Target, a four-helix bundle protein from Polyangium: MAGDAAGVAEQIERKDSDLARQLRRAMHSVALNTAEGAGNVAGHKRQRYQSALGSACEVLACIQVAQAMRYIGGVDARVLERMDHVIATLGRLVYRRTS

Starting binder, an 88-residue minibinder: SEEEEEKKEVVSALRSVILRLSPVNGGVKKAFKIAKRLLRYFEKKGSKSRRVKRFLKLIEKIASKSKNKEEFRKAYNKHEDEIEELER

Folding the sequences together gives this model.
């Protein structure tokens, strides 16, 4: 089992509830906007994926901050890699100018 | 020191995240929002993360003054030496 971002948020909350709240809100936004992009017709997919991309970047940034503050002992490298893959994937979806 | 090296790693990671976001439509606005929120956290928590705070202050300044991704990229490049110094 690799720790996911939700587990990281629980660890952060023990030290800084405001940062944990920011992380959780960003995580929810990624999930909601990605699902809406995948389920919508093409006209608004890019807009939803763009919102998801911004939130995914915020998730990764919050995790990096938590590491620097020592709020968490260690983050499974696979959580960071997964977030980087999500960011790269959403970036490709947003960057594409396909019709 | 070990703490200093870890702060440099965080700055490098945040730089990468911010740069991935900046070329996307609306990405400059998101970069500003992220930097502003994180700057508040570091200011609230004191000076332990001065390197990260300096980086976030710089990103916030660049993002808040940039109307689009082209302006953001140009301003970012103008400050690239300062940003690279924060990673060292």
């Amino acid at each position: 089992m690799a720790g996911d971002a939700a587990g990281v948020a629980e660890q952060i909350e023990r030290k800084d509830s405001d940062l944990a709240r920011q992380l959780r809100r960003a995580m929810h936004s990624v999930a909601l906007n990605t699902a809406e992009g995948a389920g919508n017709v093409a006209g608004h997919k890019r807009q939803r994926y763009q919102s998801a991309l911004g939130s995914a970047c915020e998730v990764l940034a919050c995790i990096q901050v938590a590491q620097a503050m020592r709020y968490i002992g260690g983050v499974d490298a696979r959580v960071l890699e997964r977030m980087d893959h999500v960011i790269a994937t959403l970036g490709r979806l947003v960057y594409r100018r396909t019709s | 020191s070990e703490e200093e090296e870890e702060k440099k790693e965080v700055v490098s990671a945040l730089r990468s995240v911010i740069l991935r976001l900046s070329p996307v439509n609306g990405g400059v606005k998101k970069a500003f929002k992220i930097a502003k929120r994180l700057l508040r956290y570091f200011e609230k928590k004191g000076s332990k993360s001065r390197r990260v705070k300096r980086f976030l202050k710089l990103i916030e300044k660049i993002a808040s003054k940039s109307k689009n991704k082209e302006e953001f990229r140009k301003a970012y490049n103008k400050h690239e030496d300062e940003i690279e110094e924060l990673e060292r």

The site is mostly helical. The binder's first helix lays Val10, Ala13, Leu14, Val17 and Leu21 along the target's Ala68, Gln64, Ala61, Leu60 and Cys57. Its second helix crosses Gly54, Glu58, Val65 and Leu19. Around them, binder Glu6, Arg20, Arg37, Lys44 and Lys45 form salt bridges with target Arg70, Asp84, Glu58, Asp18 and Asp16, respectively. All structures and binding changes here come from a model's assessment of each mutant's interface, and none is measured.

The N25A mutant is predicted to keep its affinity. Asn25, in the binder's loop between the two helices, only grazes target Gln50, while Ala25 makes a backbone hydrogen bond to target Tyr95. The new bond brings no clear gain, and the starting design remains the running best.

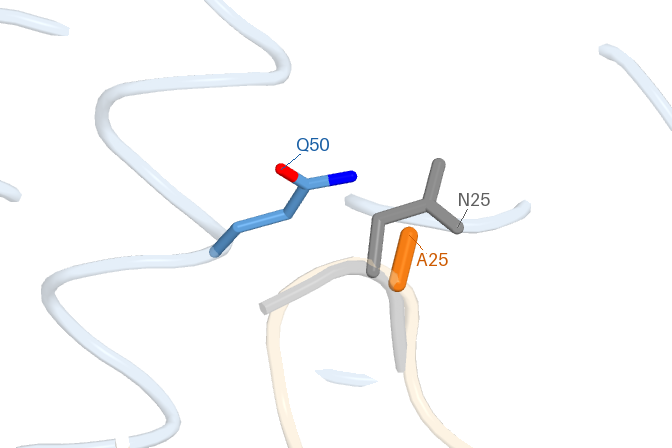
N25A beside target Gln50, with the old side chain gray, the new one orange and target residues blue. Each close-up shows one of several predicted models, with close polar atoms joined by dashes; the text follows the consensus of the predictions, so the two can differ.

Predicted binding under Y41M is impaired. Tyr41, on the binder's second helix, rests against target Asp18 and Leu19. With methionine the model cannot place the binder reliably, which suggests that a flexible chain is a poor substitute for the flat, hydroxyl-bearing ring.

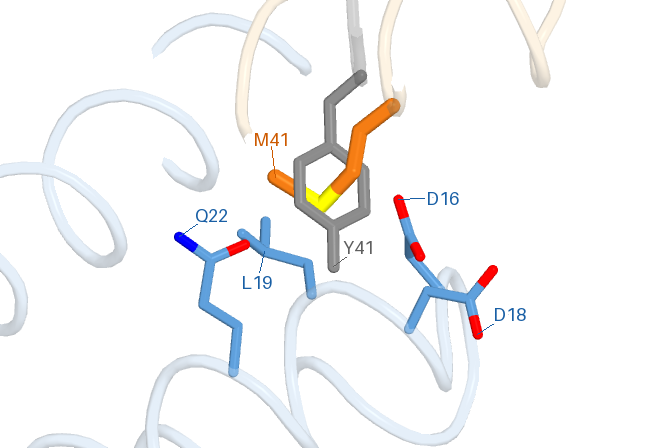
Y41M with target Asp16, Asp18, Leu19 and Gln22.

E6Q makes modelled binding stronger. Glu6, early in the binder's first helix, lies against target Arg70 and pairs with its charge. Glutamine keeps the packing and gives up the salt bridge, so the contacts do not explain the gain. E6Q becomes the running best.

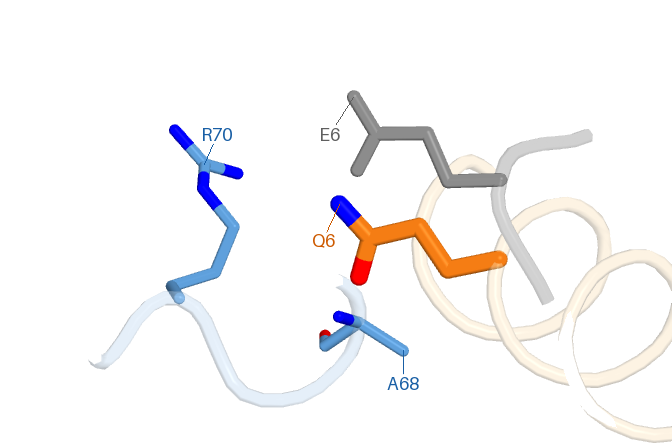
E6Q with target Ala68 and Arg70.

The R20N mutant loses much of its predicted affinity. Arg20, late in the binder's first helix, forms a salt bridge with target Asp84. Asparagine is short and neutral, so it cannot supply that pairing, and the mutant has no dependable bound structure.

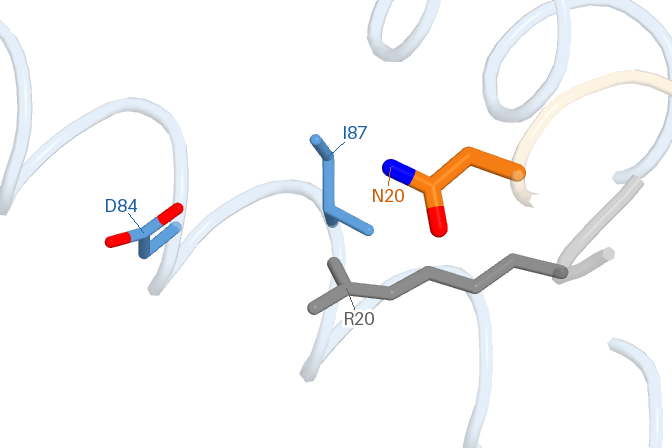
R20N with target Asp84 and Ile87.

Computed binding under R20H is impaired. Histidine only brushes target Ile87, and the bridge to Asp84 is gone. Shorter than arginine and mostly uncharged at neutral pH, it probably lacks both the reach and the charge for this spot.

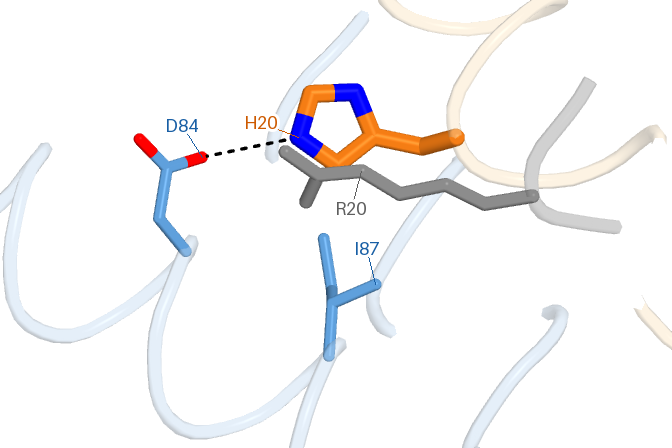
R20H with target Asp84 and Ile87.

L21W makes predicted binding far weaker. Binder Leu21 sits against target Leu53, Gly54 and Cys57, where the glycine lets it come close to the helix backbone. Tryptophan leaves the binder's placement uncertain, plausibly because its double ring is too large for this shallow seat.

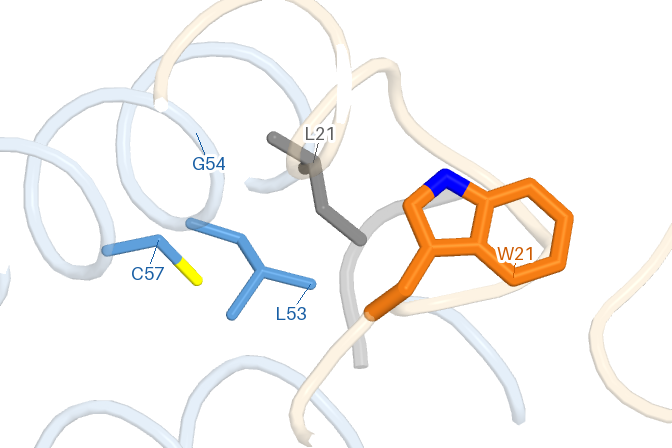
L21W with target Leu53, Gly54 and Cys57.

The G27A mutant is expected to lose affinity heavily. Gly27, at the start of the binder's second helix, has no steady contact with the target, yet the alanine version yields no convincing complex. Contacts cannot account for this; the binder may need glycine's small size or backbone freedom coming out of the loop.

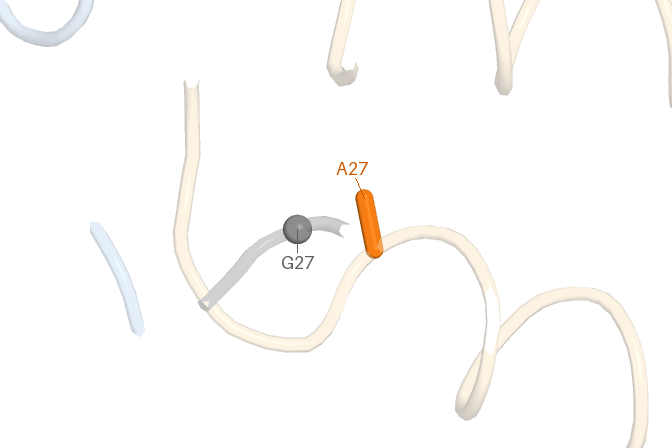
G27A laid onto the earlier design's pose, with no target residue near enough to draw.

Modelled binding under L14Y is severely impaired. Leu14, midway along the binder's first helix, packs against target Ala61. With tyrosine the model settles on no trustworthy arrangement. A longer ring with a polar tip probably cannot fit this central, nonpolar spot.

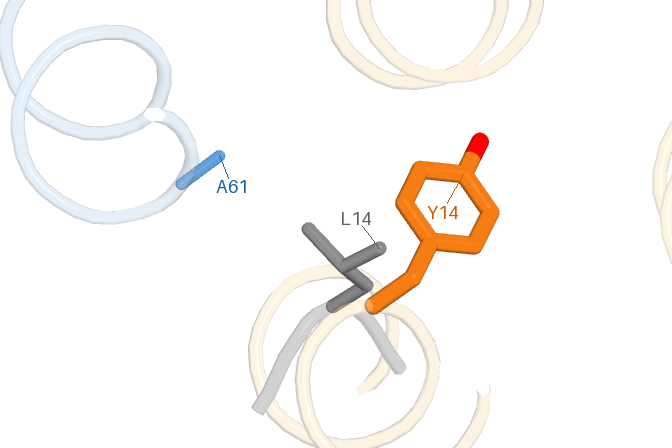
L14Y with target Ala61.

L38F makes predicted binding far stronger. Leu38, on the binder's second helix, only skims target Leu19, Gln22, Ala61 and Val65. Phenylalanine packs against Gln22, Ala61, Cys62 and Val65, apparently filling a hollow that leucine leaves partly empty. Binder Lys30 also gains a hydrogen bond to target Ser51. The running best is now E6Q/L38F.

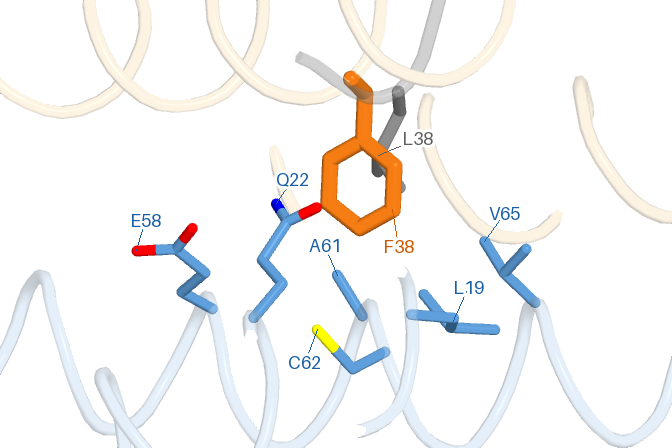
L38F with target Leu19, Gln22, Glu58, Ala61, Cys62 and Val65.

The N25K mutant keeps about the same computed affinity. In the running best, binder Asn25 makes a backbone hydrogen bond to target Gln50. Lysine packs on Gln50 instead and brings its positive charge near target Arg46. Binder Leu21, Val24 and Lys30 lose their contacts with Leu53, Val94 and Ser51, respectively, though at no evident net cost. The swap is not carried forward.

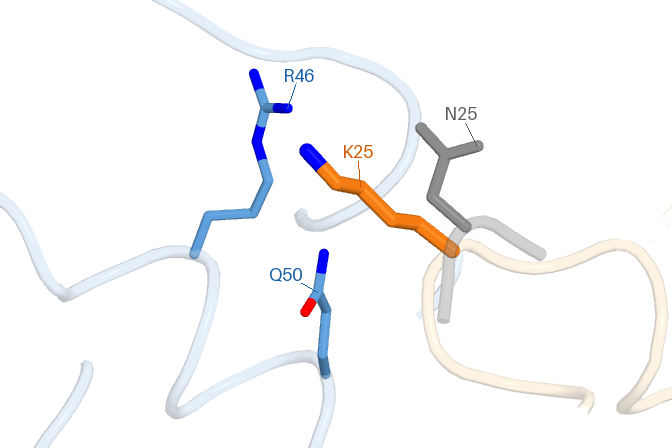
N25K with target Arg46 and Gln50.

Predicted binding under L21Q is impaired. Of leucine's three target partners, Leu53, Gly54 and Cys57, glutamine keeps only Cys57. Its polar amide is likely a poor match for this nonpolar patch. Farther off, binder Gln6 trades packing on Arg70 for a hydrogen bond to the Met69 backbone, while binder Glu9 leaves Ala68 and Arg20 leaves Ile87.

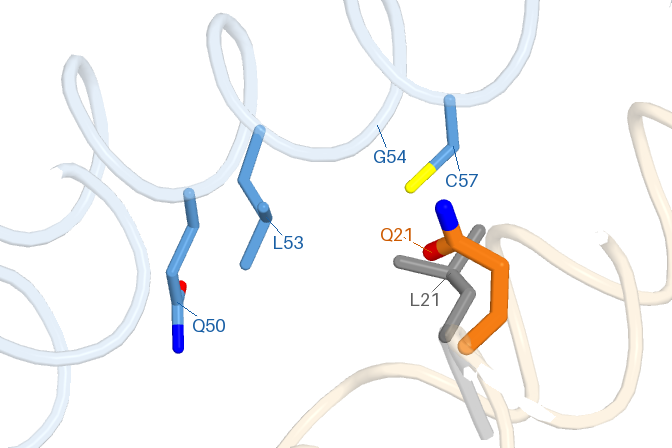
L21Q with target Gln50, Leu53, Gly54 and Cys57.

L21Y makes modelled binding weaker. Tyrosine holds on to target Leu53 and Cys57 but loses Gly54. Binder Gln6 makes the same trade as in L21Q, Val24 comes off Val94, and Lys30 loses its bond to Ser51. Taken together, the swaps at position 21 suggest that the seat needs both leucine's compact shape and its nonpolar character.

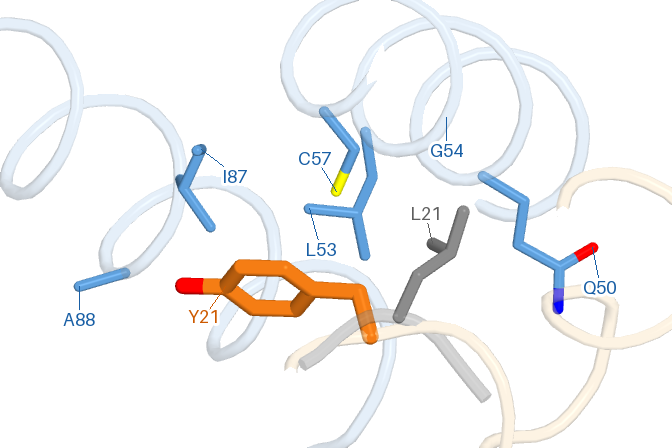
L21Y with target Leu53, Gly54, Cys57 and their neighbors.

The Q6W mutant loses predicted affinity. Binder Gln6 lies against target Ala68 and Arg70, whereas tryptophan packs on Met69, and binder Lys7 loses its own contact with that methionine. The large ring seems to displace a neighbor while abandoning glutamine's partners.

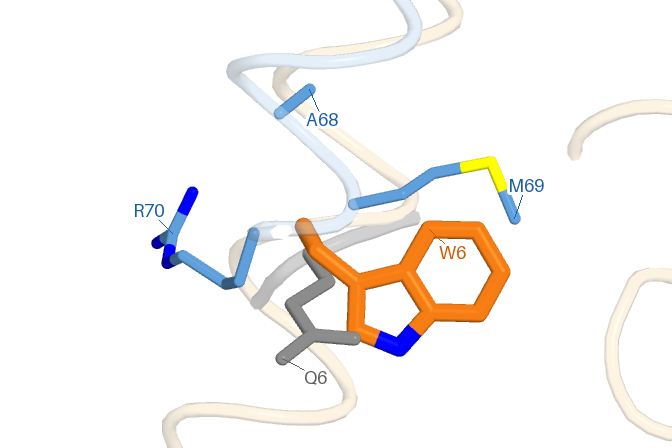
Q6W with target Ala68, Met69 and Arg70.

Computed binding under R20N, this time on E6Q/L38F, is severely impaired. Here binder Arg20 forms a salt bridge with target Asp84, hydrogen bonds to its backbone and packs on Ile87. Asparagine does none of this and just grazes Leu53 and Cys57. Binder Leu21, Val24 and Phe42 also lose Leu53, Val94 and Val65, respectively, so the added packing from Phe38 does not appear to make the arginine dispensable.

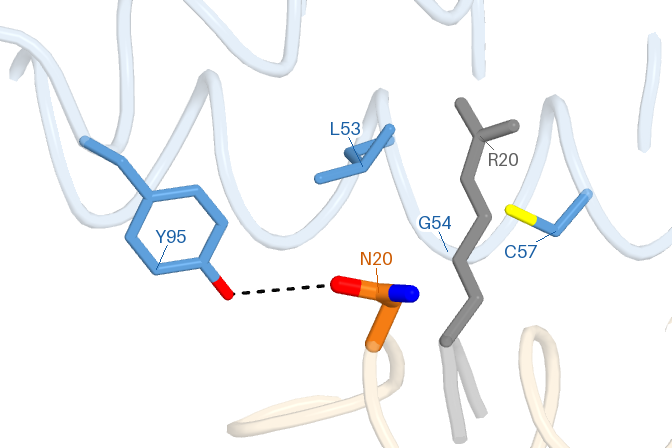
R20N with the old binder laid onto the new pose, showing target Leu53, Gly54, Cys57 and Tyr95.

N25M makes predicted binding far weaker. The binder loop's backbone hydrogen bond to target Gln50 disappears, and methionine finds no steady partner. Binder Phe38 gains Leu19, but Gln6, Lys7 and Arg20 lose their packing on Arg70, Met69 and Ile87, respectively. These distant changes suggest that the whole binder shifts. Why methionine does this, when alanine and lysine are tolerated, is not clear from the contacts.

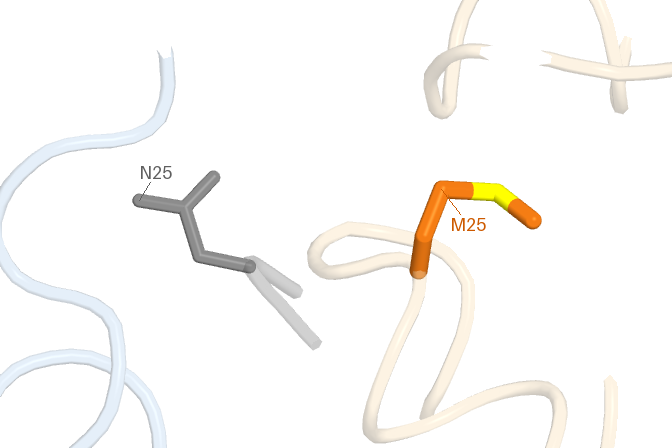
N25M with the old binder laid onto the new pose and no target residue near enough to draw.

The R20W mutant is expected to lose affinity. Tryptophan packs on target Leu53, Cys57 and Ile87 but gives up both links to Asp84. Binder Lys30 gains a salt bridge with Glu58, while Leu21, Val24 and Asn25 lose their contacts with Leu53, Val94 and Gln50, respectively. As with histidine, a ring seems to soften the loss relative to asparagine without replacing arginine's charge pair.

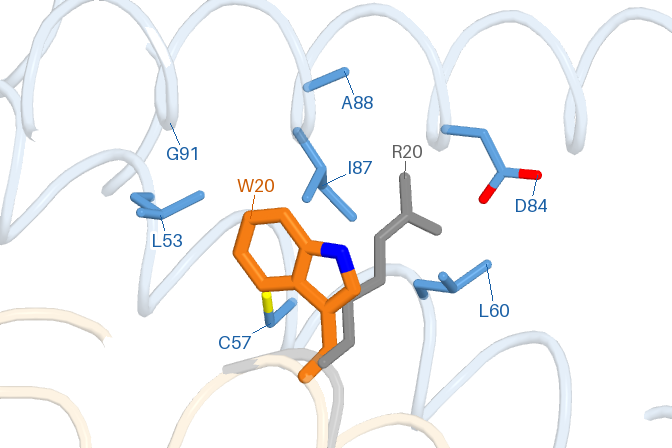
R20W with target Leu53, Cys57, Asp84, Ile87 and their neighbors.

Modelled binding under F42N is severely impaired. Phe42, on the binder's second helix, covers target Val65 and Met69. A small, polar asparagine would leave those hydrophobic side chains poorly covered, which may be why no reliable complex emerges.

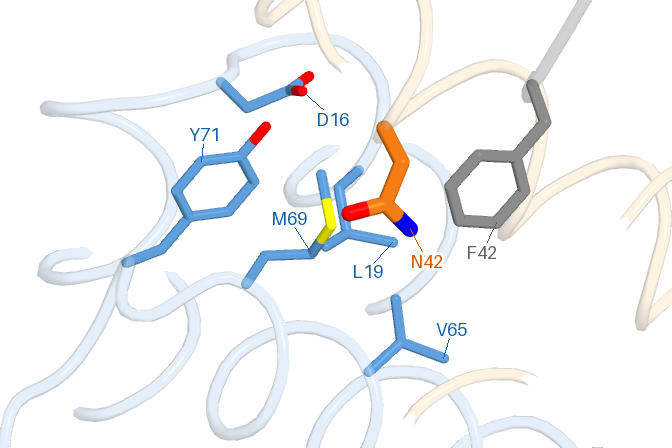
F42N laid onto the earlier design's pose, with target Asp16, Leu19, Val65, Met69 and Tyr71.

K30E makes predicted binding stronger. Lys30, early in the binder's second helix, hydrogen bonds to target Ser51 and packs on Ser51 and Gly54. Glutamate keeps Gly54 and exchanges Ser51 for Gln50. It forms no salt bridge, so the contacts leave the gain unexplained, although reversing one charge could ease repulsion in this lysine-rich stretch of the binder. The swap joins the running best.

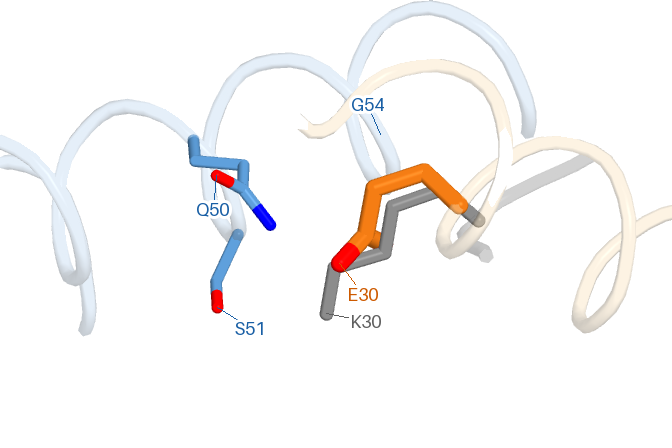
K30E with target Gln50, Ser51 and Gly54.

The best design overall is E6Q/K30E/L38F, which has a confidently modelled interface and is predicted to bind far better than the start: SEEEEQKKEVVSALRSVILRLSPVNGGVKEAFKIAKRFLRYFEKKGSKSRRVKRFLKLIEKIASKSKNKEEFRKAYNKHEDEIEELER

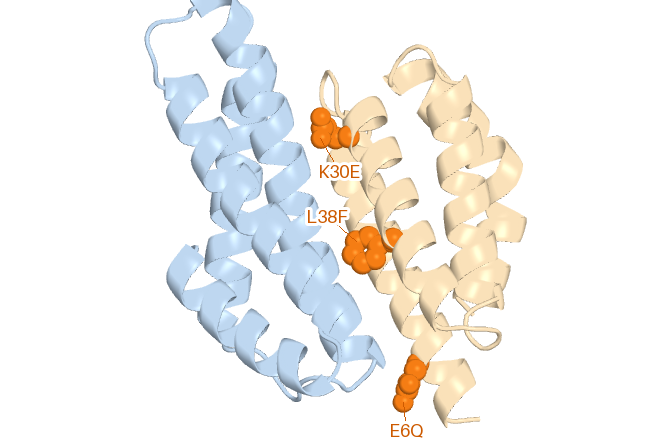
The final complex, with the target pale blue, the binder pale orange and the side chains changed by E6Q/K30E/L38F as orange spheres.

Against this target, the predictions favor a closely fitted hydrophobic center along the helix running from Leu53 to Met69. They favor leucine at binder positions 14 and 21, and phenylalanine both at 38, among target Gln22, Ala61, Cys62 and Val65, and at 42, over Val65 and Met69. Extra bulk helps at 38, where the original contact is loose, but the larger rings tried at 14 and 21 fare badly, as do polar amides at 21 and 42.

Around that center, the predictions favor arginine at binder position 20 to pair with target Asp84, and tyrosine over methionine at 41 beside Asp16, Asp18 and Leu19. Binder Arg37 and Lys45 keep their salt bridges to Glu58 and Asp16, though neither is tested by a swap. Not every polar bond needs keeping, since glutamine at 6 and glutamate at 30 each give one up and come out ahead. Position 25 accepts alanine or lysine without benefit. The predictions also argue against tryptophan at 6, methionine at 25 and even the small step from glycine to alanine at 27.